Shaping a minibinder against Porphyromonas TraI

The target is the conjugative transposon protein TraI from Porphyromonas, possibly just one domain of it. Its site pairs a largely hydrophobic N-terminal helix with an arginine-rich helical stretch near the C-terminus.

Target sequence: MKRNHVRWLTAIITTALLLLGAGLPAKAQLIVADPSVIASDVVEFKKQFDRFAEETEKWAALYSNVSSIVSAGQDVKKAVKAVEDLSRIPDNVLRNQRNNKYLFDSEKTKSWKKTMEILQECMGLVKELKSFSEPRKSSDGKTLQMSQADRYKIVKELSDKVVDLRDKAYRIVKDYDRIAMGREARANTRRMINRLNGYKSR

The binder has 73 residues and meets the site with two helices.

Starting sequence: SEKEEEEEKLKKEFLKKFSEFMKDALKELEEIKKNAKDKEDFKERYLKFMNRAVKQMEKMVDEYFDKIDAVNA

Predicted starting complex, target first:
């Protein structure tokens, strides 16, 4: 008798969940709330990448002041913006993934490993970009020269690759965030059903 | 009895609030379907929406039982 409230509430809530939640597949992974062992690794790498991003910004400001080709300066500015965007990835990992109870430790590690590899590749590409943006000299003091058209093509190509790395890193972070949000939705649904069952026993 | 009449009143109030909630939730879901740029954008918007909707349902259920408990105190 006094549990009749639970019977009709369960029917209504179940119907509502079916109407709204027909698209919640995949396993519900509930909590092991472990501190992530990657935190110190992320912090140390962030310090390295932040110094690199600052140096790159200073370099790009100098390059933009002396470049005779406006489109090359614009391509470099896009690459620097992408480096700046990438410099926020470690903070996102620490804020949203390290202590996220809806991700396994292996998933946190895999997300960080994948994004760190992208940040390392970014540093390599930017070093190449700097190299091709400046004239070189041979050991005998003569300047090794490319045509300006060839320099422009390489600057654009490397800059586009850096922007592509930014987009790739953001996709990885978003993929893991969606996994966590899906697990949270399923956990919240199960918790509500369990609360209704708890009211049955009251 | 007076308790049974009050409980029926609380049930009717809950059903009215829940119907209004569901109307708004289904409207928001349709807006997500229309406005999502691609499959991945839809998944992200849908999961955020679903987390909010489930929490609101939990809140309404908890408030209902708080009122039922008060009537039977």
């Amino acid at each position: 008798m006094k549990r009749n409230h639970v019977r009709w509430l369960t029917a209504i809530i179940t119907t509502a969940l079916l109407l709204l939640g027909a698209g919640l597949p995949a396993k519900a992974q509930l909590i092991v709330a472990d501190p992530s062992v990657i935190a110190s690794d992320v912090v140390e790498f962030k310090k390295q990448f932040d110094r690199f991003a600052e140096e790159t910004e200073k370099w790009a400001a100098l390059y933009s002041n002396v470049s005779s080709i406006v489109s090359a300066g614009q391509d470099v500015k896009k690459a620097v913006k992408a480096v700046e965007d990438l410099s926020r990835i470690p903070d996102n990992v620490l804020r949203n993934q390290r202590n996220n109870k809806y991700l396994f430790d292996s998933e946190k590690t895999k997300s960080w490993k994948k994004t760190m590899e992208i940040l390392q590749e970014c540093m390599g590409l930017v070093k190449e970009l700097k190299s091709f943006s400046e004239p070189r000299k041979s050991s005998d003091g003569k300047t090794l020269q490319m045509s300006q058209a060839d320099r422009y093509k390489i600057v654009k190509e490397l800059s586009d690759k850096v922007v592509d790395l930014r987009d790739k890193a953001y996709r990885i972070v978003k993929d893991y965030d969606r996994i966590a949000m899906g697990r949270e939705a399923r956990a919240n649904t199960r918790r509500m059903i369990n609360r209704l069952n708890g009211y049955k026993s009251r | 009895s007076e308790k049974e009449e009050e409980e029926e009143k609380l049930k009717k109030e809950f059903l009215k609030k829940f119907s209004e909630f569901m109307k708004d939730a289904l409207k928001e879901l349709e807006e997500i379907k229309k406005n999502a740029k691609d499959k991945e954008d839809f998944k992200e918007r849908y999961l955020k929406f679903m987390n909010r909707a489930v929490k609101q349902m939990e809140k309404m259920v908890d408030e209902y039982f708080d009122k039922i408990d008060a009537v039977n105190a």

All structures and binding effects here are predicted rather than measured. Each substitution is made in the best binder so far, called the working design.

Binder Lys55 forms a salt bridge with target Glu184, and binder Phe65 rests against target His5, Val6, Leu9 and Tyr199. Up, down or flat: where does p.Lys55Glu + p.Phe65Gln send predicted binding? Down, and the starting design stays. No reliable pose emerges. Charge repulsion or lost hydrophobic packing could be responsible.

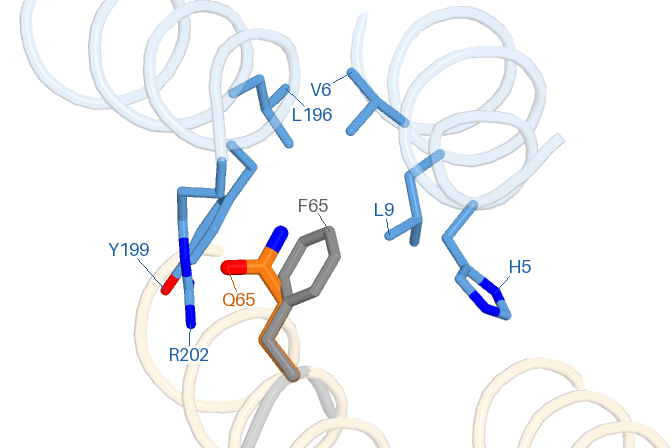
Substitution p.Phe65Gln is overlaid on the earlier pose, with the old side chain gray, the new one orange and target residues, including Leu9 and Tyr199, blue. Throughout, dashed lines are the polar contacts of just the one model drawn; the text follows the consensus of the predictions, so the two can differ.

Binder Asn51 touches target Glu184 and Ala185, hydrogen-bonding to Asn188 and the Ala185 backbone. Does p.Asn51Val favour or disfavour modelled binding? Neither, it seems, so asparagine stays. Valine retains only the Ala185 packing, suggesting that the hydrogen bonds bring little net benefit.

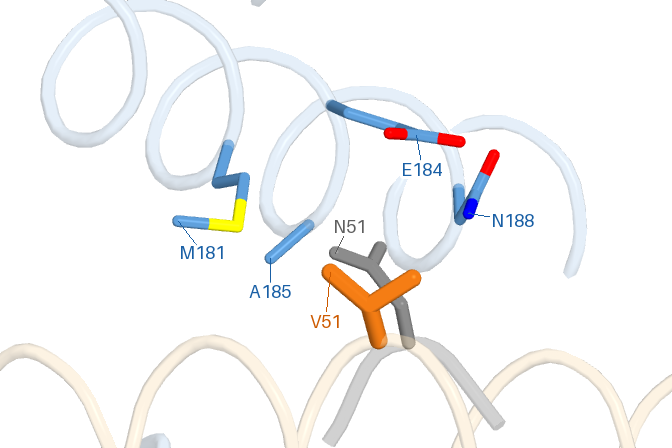
Substitution p.Asn51Val appears beside target Glu184, Ala185 and Asn188.

On the binder's first helix, Phe14 lies against target Trp8 and Leu9. What would you predict for engagement with p.Phe14Met? Probably weaker engagement, and it is dropped. The pose is uncertain, but flexible methionine may replace a flat ring poorly.

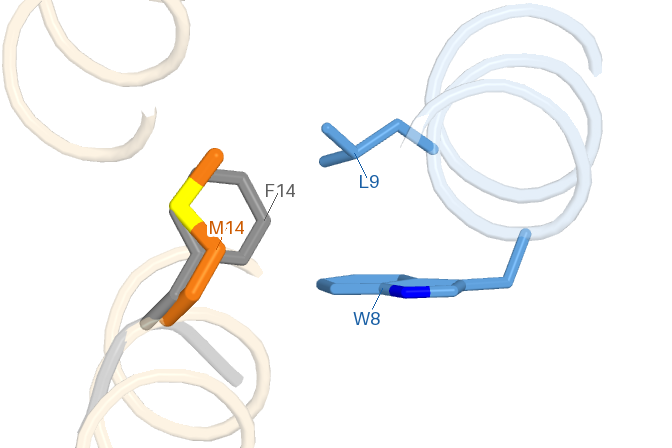
Substitution p.Phe14Met is overlaid on the earlier pose beside target Trp8 and Leu9.

One turn beyond binder Phe14, Phe18 covers target Ile12, Ile13 and Ala16. Does p.Phe14Ile + p.Phe18Tyr outperform the working design in predicted binding? No, it underperforms badly and cannot be placed reliably. Ring loss or a buried hydroxyl might hurt, but their effects are inseparable here.

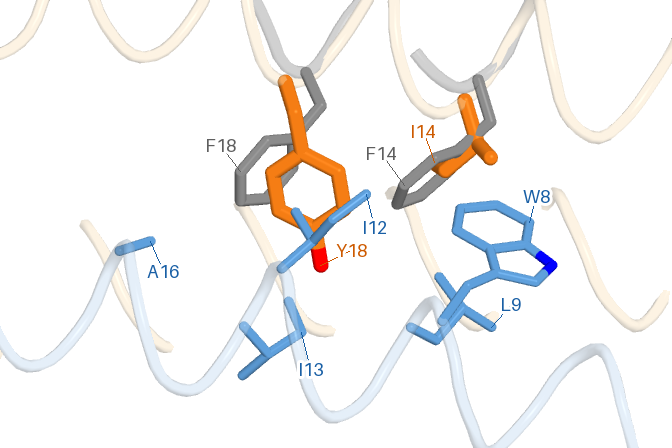
Variant p.Phe14Ile + p.Phe18Tyr is overlaid on the earlier pose near target Trp8, Leu9 and Ile12.

On the binder's second helix, Glu40 forms a salt bridge with target Arg178. Consider p.Glu40Tyr: does it raise, lower or preserve computed binding? It roughly preserves it and is not adopted. Tyrosine meets target Asn92 and Val173, perhaps offsetting the lost bridges to target Arg178 and Lys174.

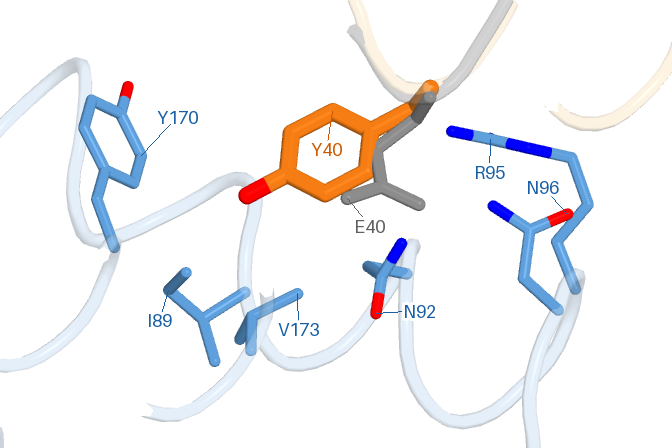
Substitution p.Glu40Tyr appears near target Asn92 and Val173, with the old binder overlaid on the new pose.

Binder Phe18 faces the hydrophobic patch around target Ile12. Is p.Phe18His a predicted upgrade? No, a downgrade, so phenylalanine stays. There is no dependable pose, though smaller, more polar histidine plausibly suits this greasy surface less well.

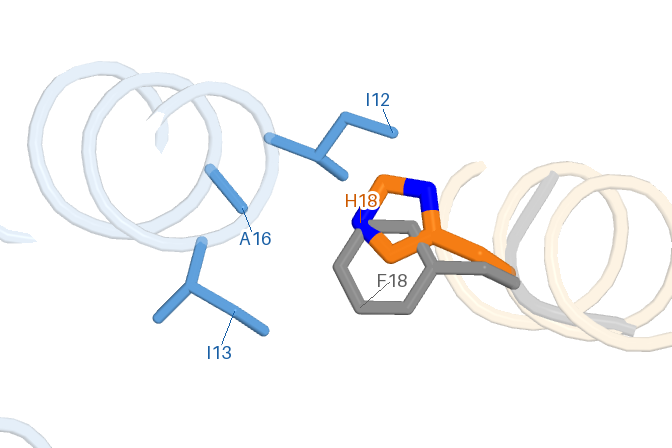
Substitution p.Phe18His is overlaid on the earlier pose beside target Ile12, Ile13 and Ala16.

Binder Leu26 touches target Leu20, while binder Leu47 sits against target Met181 and Gly182. Is predicted binding up, down or flat with p.Leu26Glu + p.Leu47Trp? Sharply down, and both leucines stay. Without a trustworthy pose, a buried charge and an oversized ring both remain possible causes.

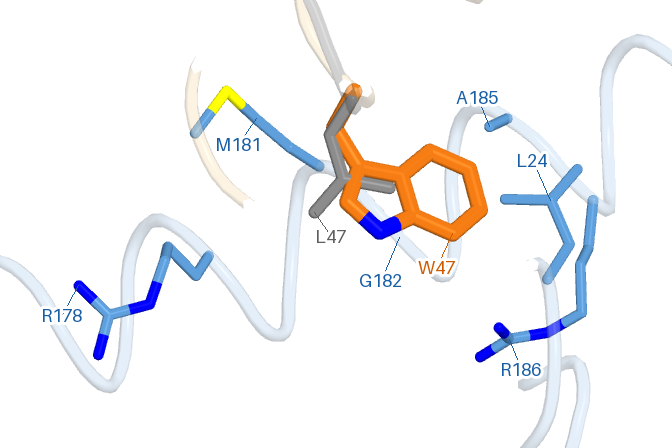
Substitution p.Leu47Trp is overlaid on the earlier pose near target Met181 and Gly182.

Midway along the binder's second helix, Val54 touches target Asn188. Does p.Val54Leu favour or disfavour predicted binding? It favours it greatly, and this becomes the working design. Leucine also reaches target Ala185, while binder Glu58 gains packing against target Arg191. The longer side chain probably fills space that valine leaves empty.

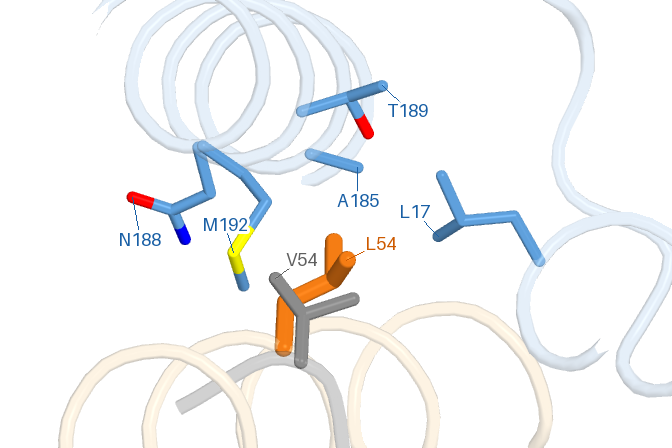
Substitution p.Val54Leu appears among target Ala185, Asn188 and Thr189.

Binder Phe65 now nestles against target Leu9, Leu196 and Tyr199. What consequence would you predict for p.Phe65Trp? Probably weaker engagement, so it is set aside. Tryptophan keeps target Tyr199 but trades the leucines for Lys2, His5, Val6 and Arg202. Its larger ring may not fit the hydrophobic recess.

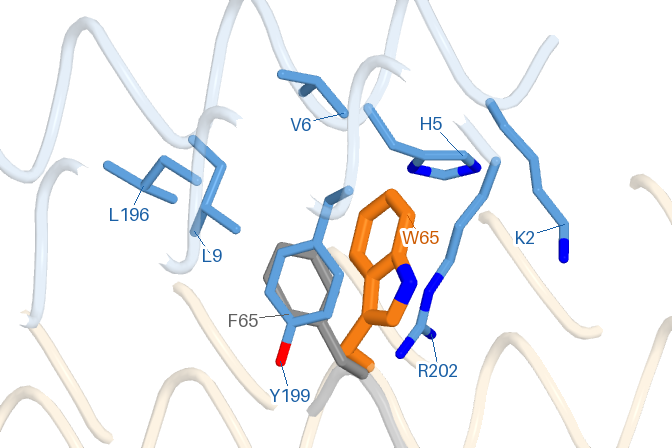
Substitution p.Phe65Trp appears among target His5, Leu9, Leu196 and Tyr199.

Binder Lys43 only grazes target Arg178. Does p.Lys43Glu outperform the working design in modelled binding? Yes, and it is carried forward. Binder Glu43 takes over the salt bridge to that arginine from binder Glu40. Replacing a like charge with an opposite one likely explains the gain.

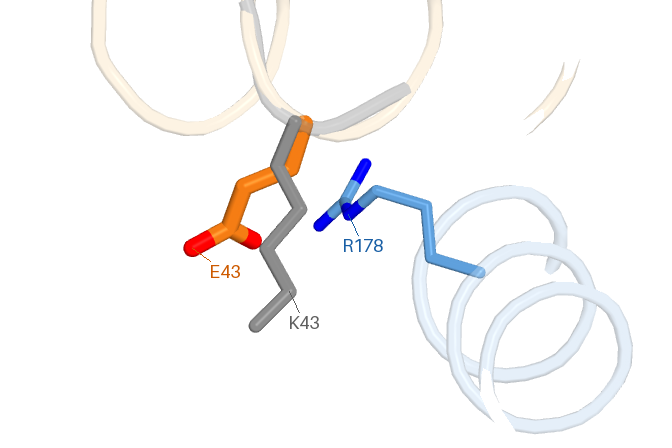
Substitution p.Lys43Glu appears beside target Arg178.

Binder Asp62 forms a salt bridge with target Arg195, and binder Phe65 still touches target Leu9, Leu196 and Tyr199. Consider p.Asp62Met + p.Phe65Met: does it raise, lower or preserve expected binding? It raises it, and both substitutions are kept. Binder Met62 lies along target Arg195 and Leu196, while binder Met65 keeps the ring's partners and adds target His5. Binder Val61 also reaches target Leu196. Better hydrophobic coverage may outweigh the lost bridge, though neither substitution can take the credit alone.

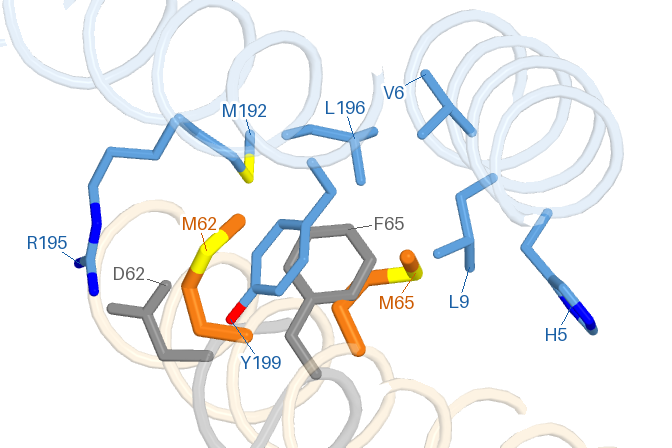
Variant p.Asp62Met + p.Phe65Met appears near target Leu9, Arg195, Leu196 and Tyr199.

Binder Leu47 now spans target Arg178, Met181 and Gly182. Is p.Leu47Ala an upgrade in the predictions? No, a severe downgrade, and it is discarded. Alanine reaches only Met181, and binder Leu54 loses touch with target Thr189. A methyl group seems too small to fill this space.

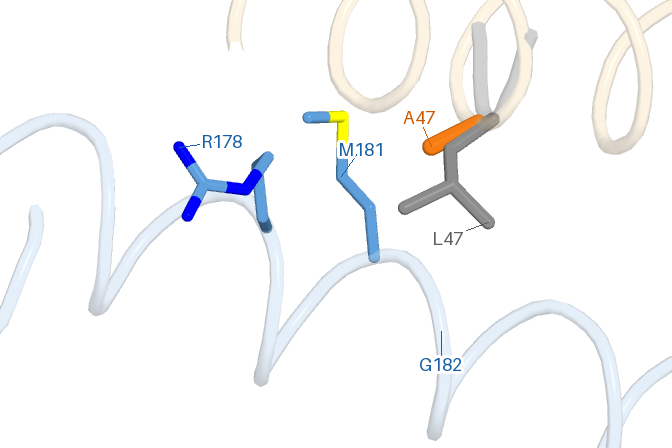
Substitution p.Leu47Ala appears beside target Arg178, Met181 and Gly182.

Binder Glu58 forms salt bridges with target Arg191 and Arg195 and touches Met192. Does p.Glu58Lys leave computed binding up, down or flat? Far down, so glutamate stays. The binder shifts, its lysine meeting target Ser131 and Phe132, and its bridge to target Arg178 disappears. Repulsion from the arginines probably disfavours the original placement.

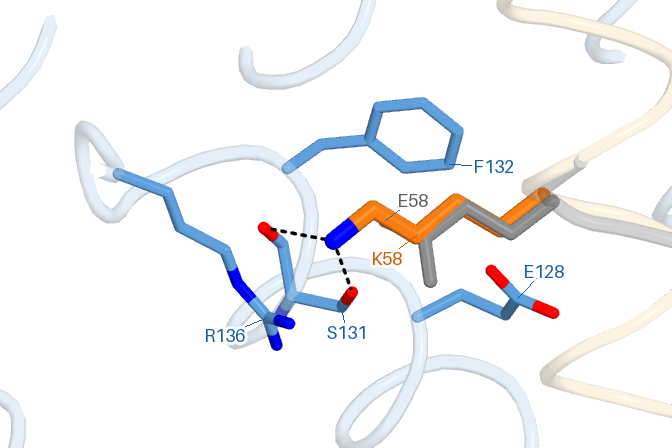
Substitution p.Glu58Lys appears near target Ser131 and Phe132, with the old binder overlaid on the new pose.

Binder Met22 contacts target Ala16, Leu19 and Leu20. Does p.Met22Leu favour or disfavour predicted binding? Apparently neither, and methionine remains. Leucine loses target Leu19, but binder Ala25 gains target Leu20, so similar hydrophobic coverage may suffice.

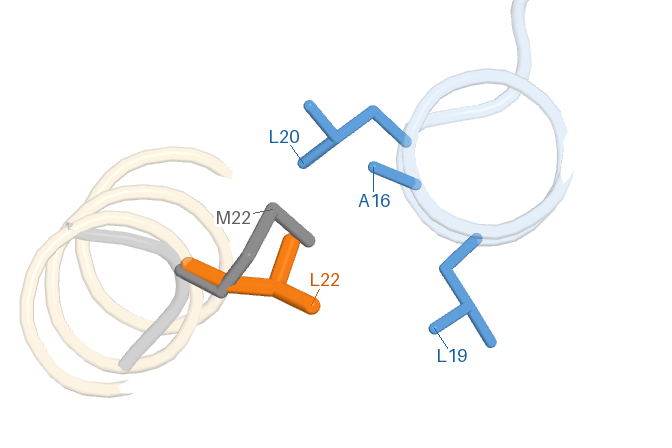
Substitution p.Met22Leu appears beside target Ala16, Leu19 and Leu20.

Binder Glu40 still leans on target Arg178. What do you predict for engagement with p.Glu40Gln? Probably no change, and the working design stands. Glutamine keeps the contact, and the charge seems dispensable with binder Glu43 supplying the salt bridge.

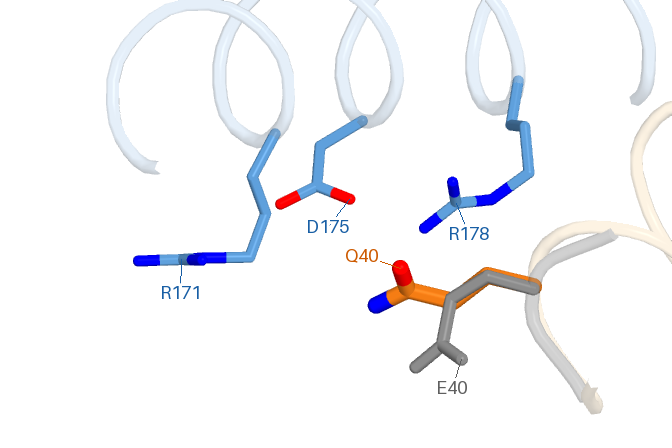
Substitution p.Glu40Gln appears near target Arg171, Asp175 and Arg178.

The best design overall is p.Lys43Glu + p.Val54Leu + p.Asp62Met + p.Phe65Met. It is predicted to bind far better than the starting design, with a confidently modelled interface.

Final sequence: SEKEEEEEKLKKEFLKKFSEFMKDALKELEEIKKNAKDKEDFEERYLKFMNRALKQMEKMVMEYMDKIDAVNA

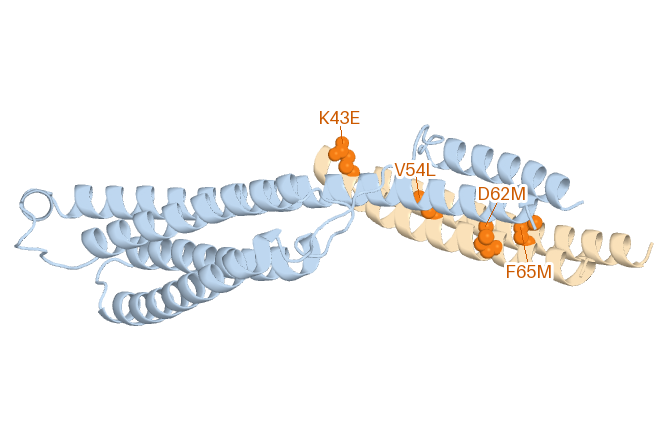
The final complex shows the target in pale blue, the binder in pale orange and the substituted side chains as orange spheres.

Against the target's N-terminal helix, the predictions favour a hydrophobic binder face: phenylalanines at 14 and 18, methionine or leucine at 22 and, less certainly, leucine at 26. Against the C-terminal stretch, they favour leucines at binder positions 47 and 54, with binder Glu43 facing target Arg178 and binder Glu58 facing target Arg191 and Arg195. Methionines at binder positions 62 and 65 do well together around target Leu196, while binder positions 40 and 51 tolerate the replacements tried.

The predictions argue against giving the binder a positive charge opposite those arginines, methionine at 14, a polar ring at 18, a very small side chain at 47 or one as bulky as tryptophan at 65.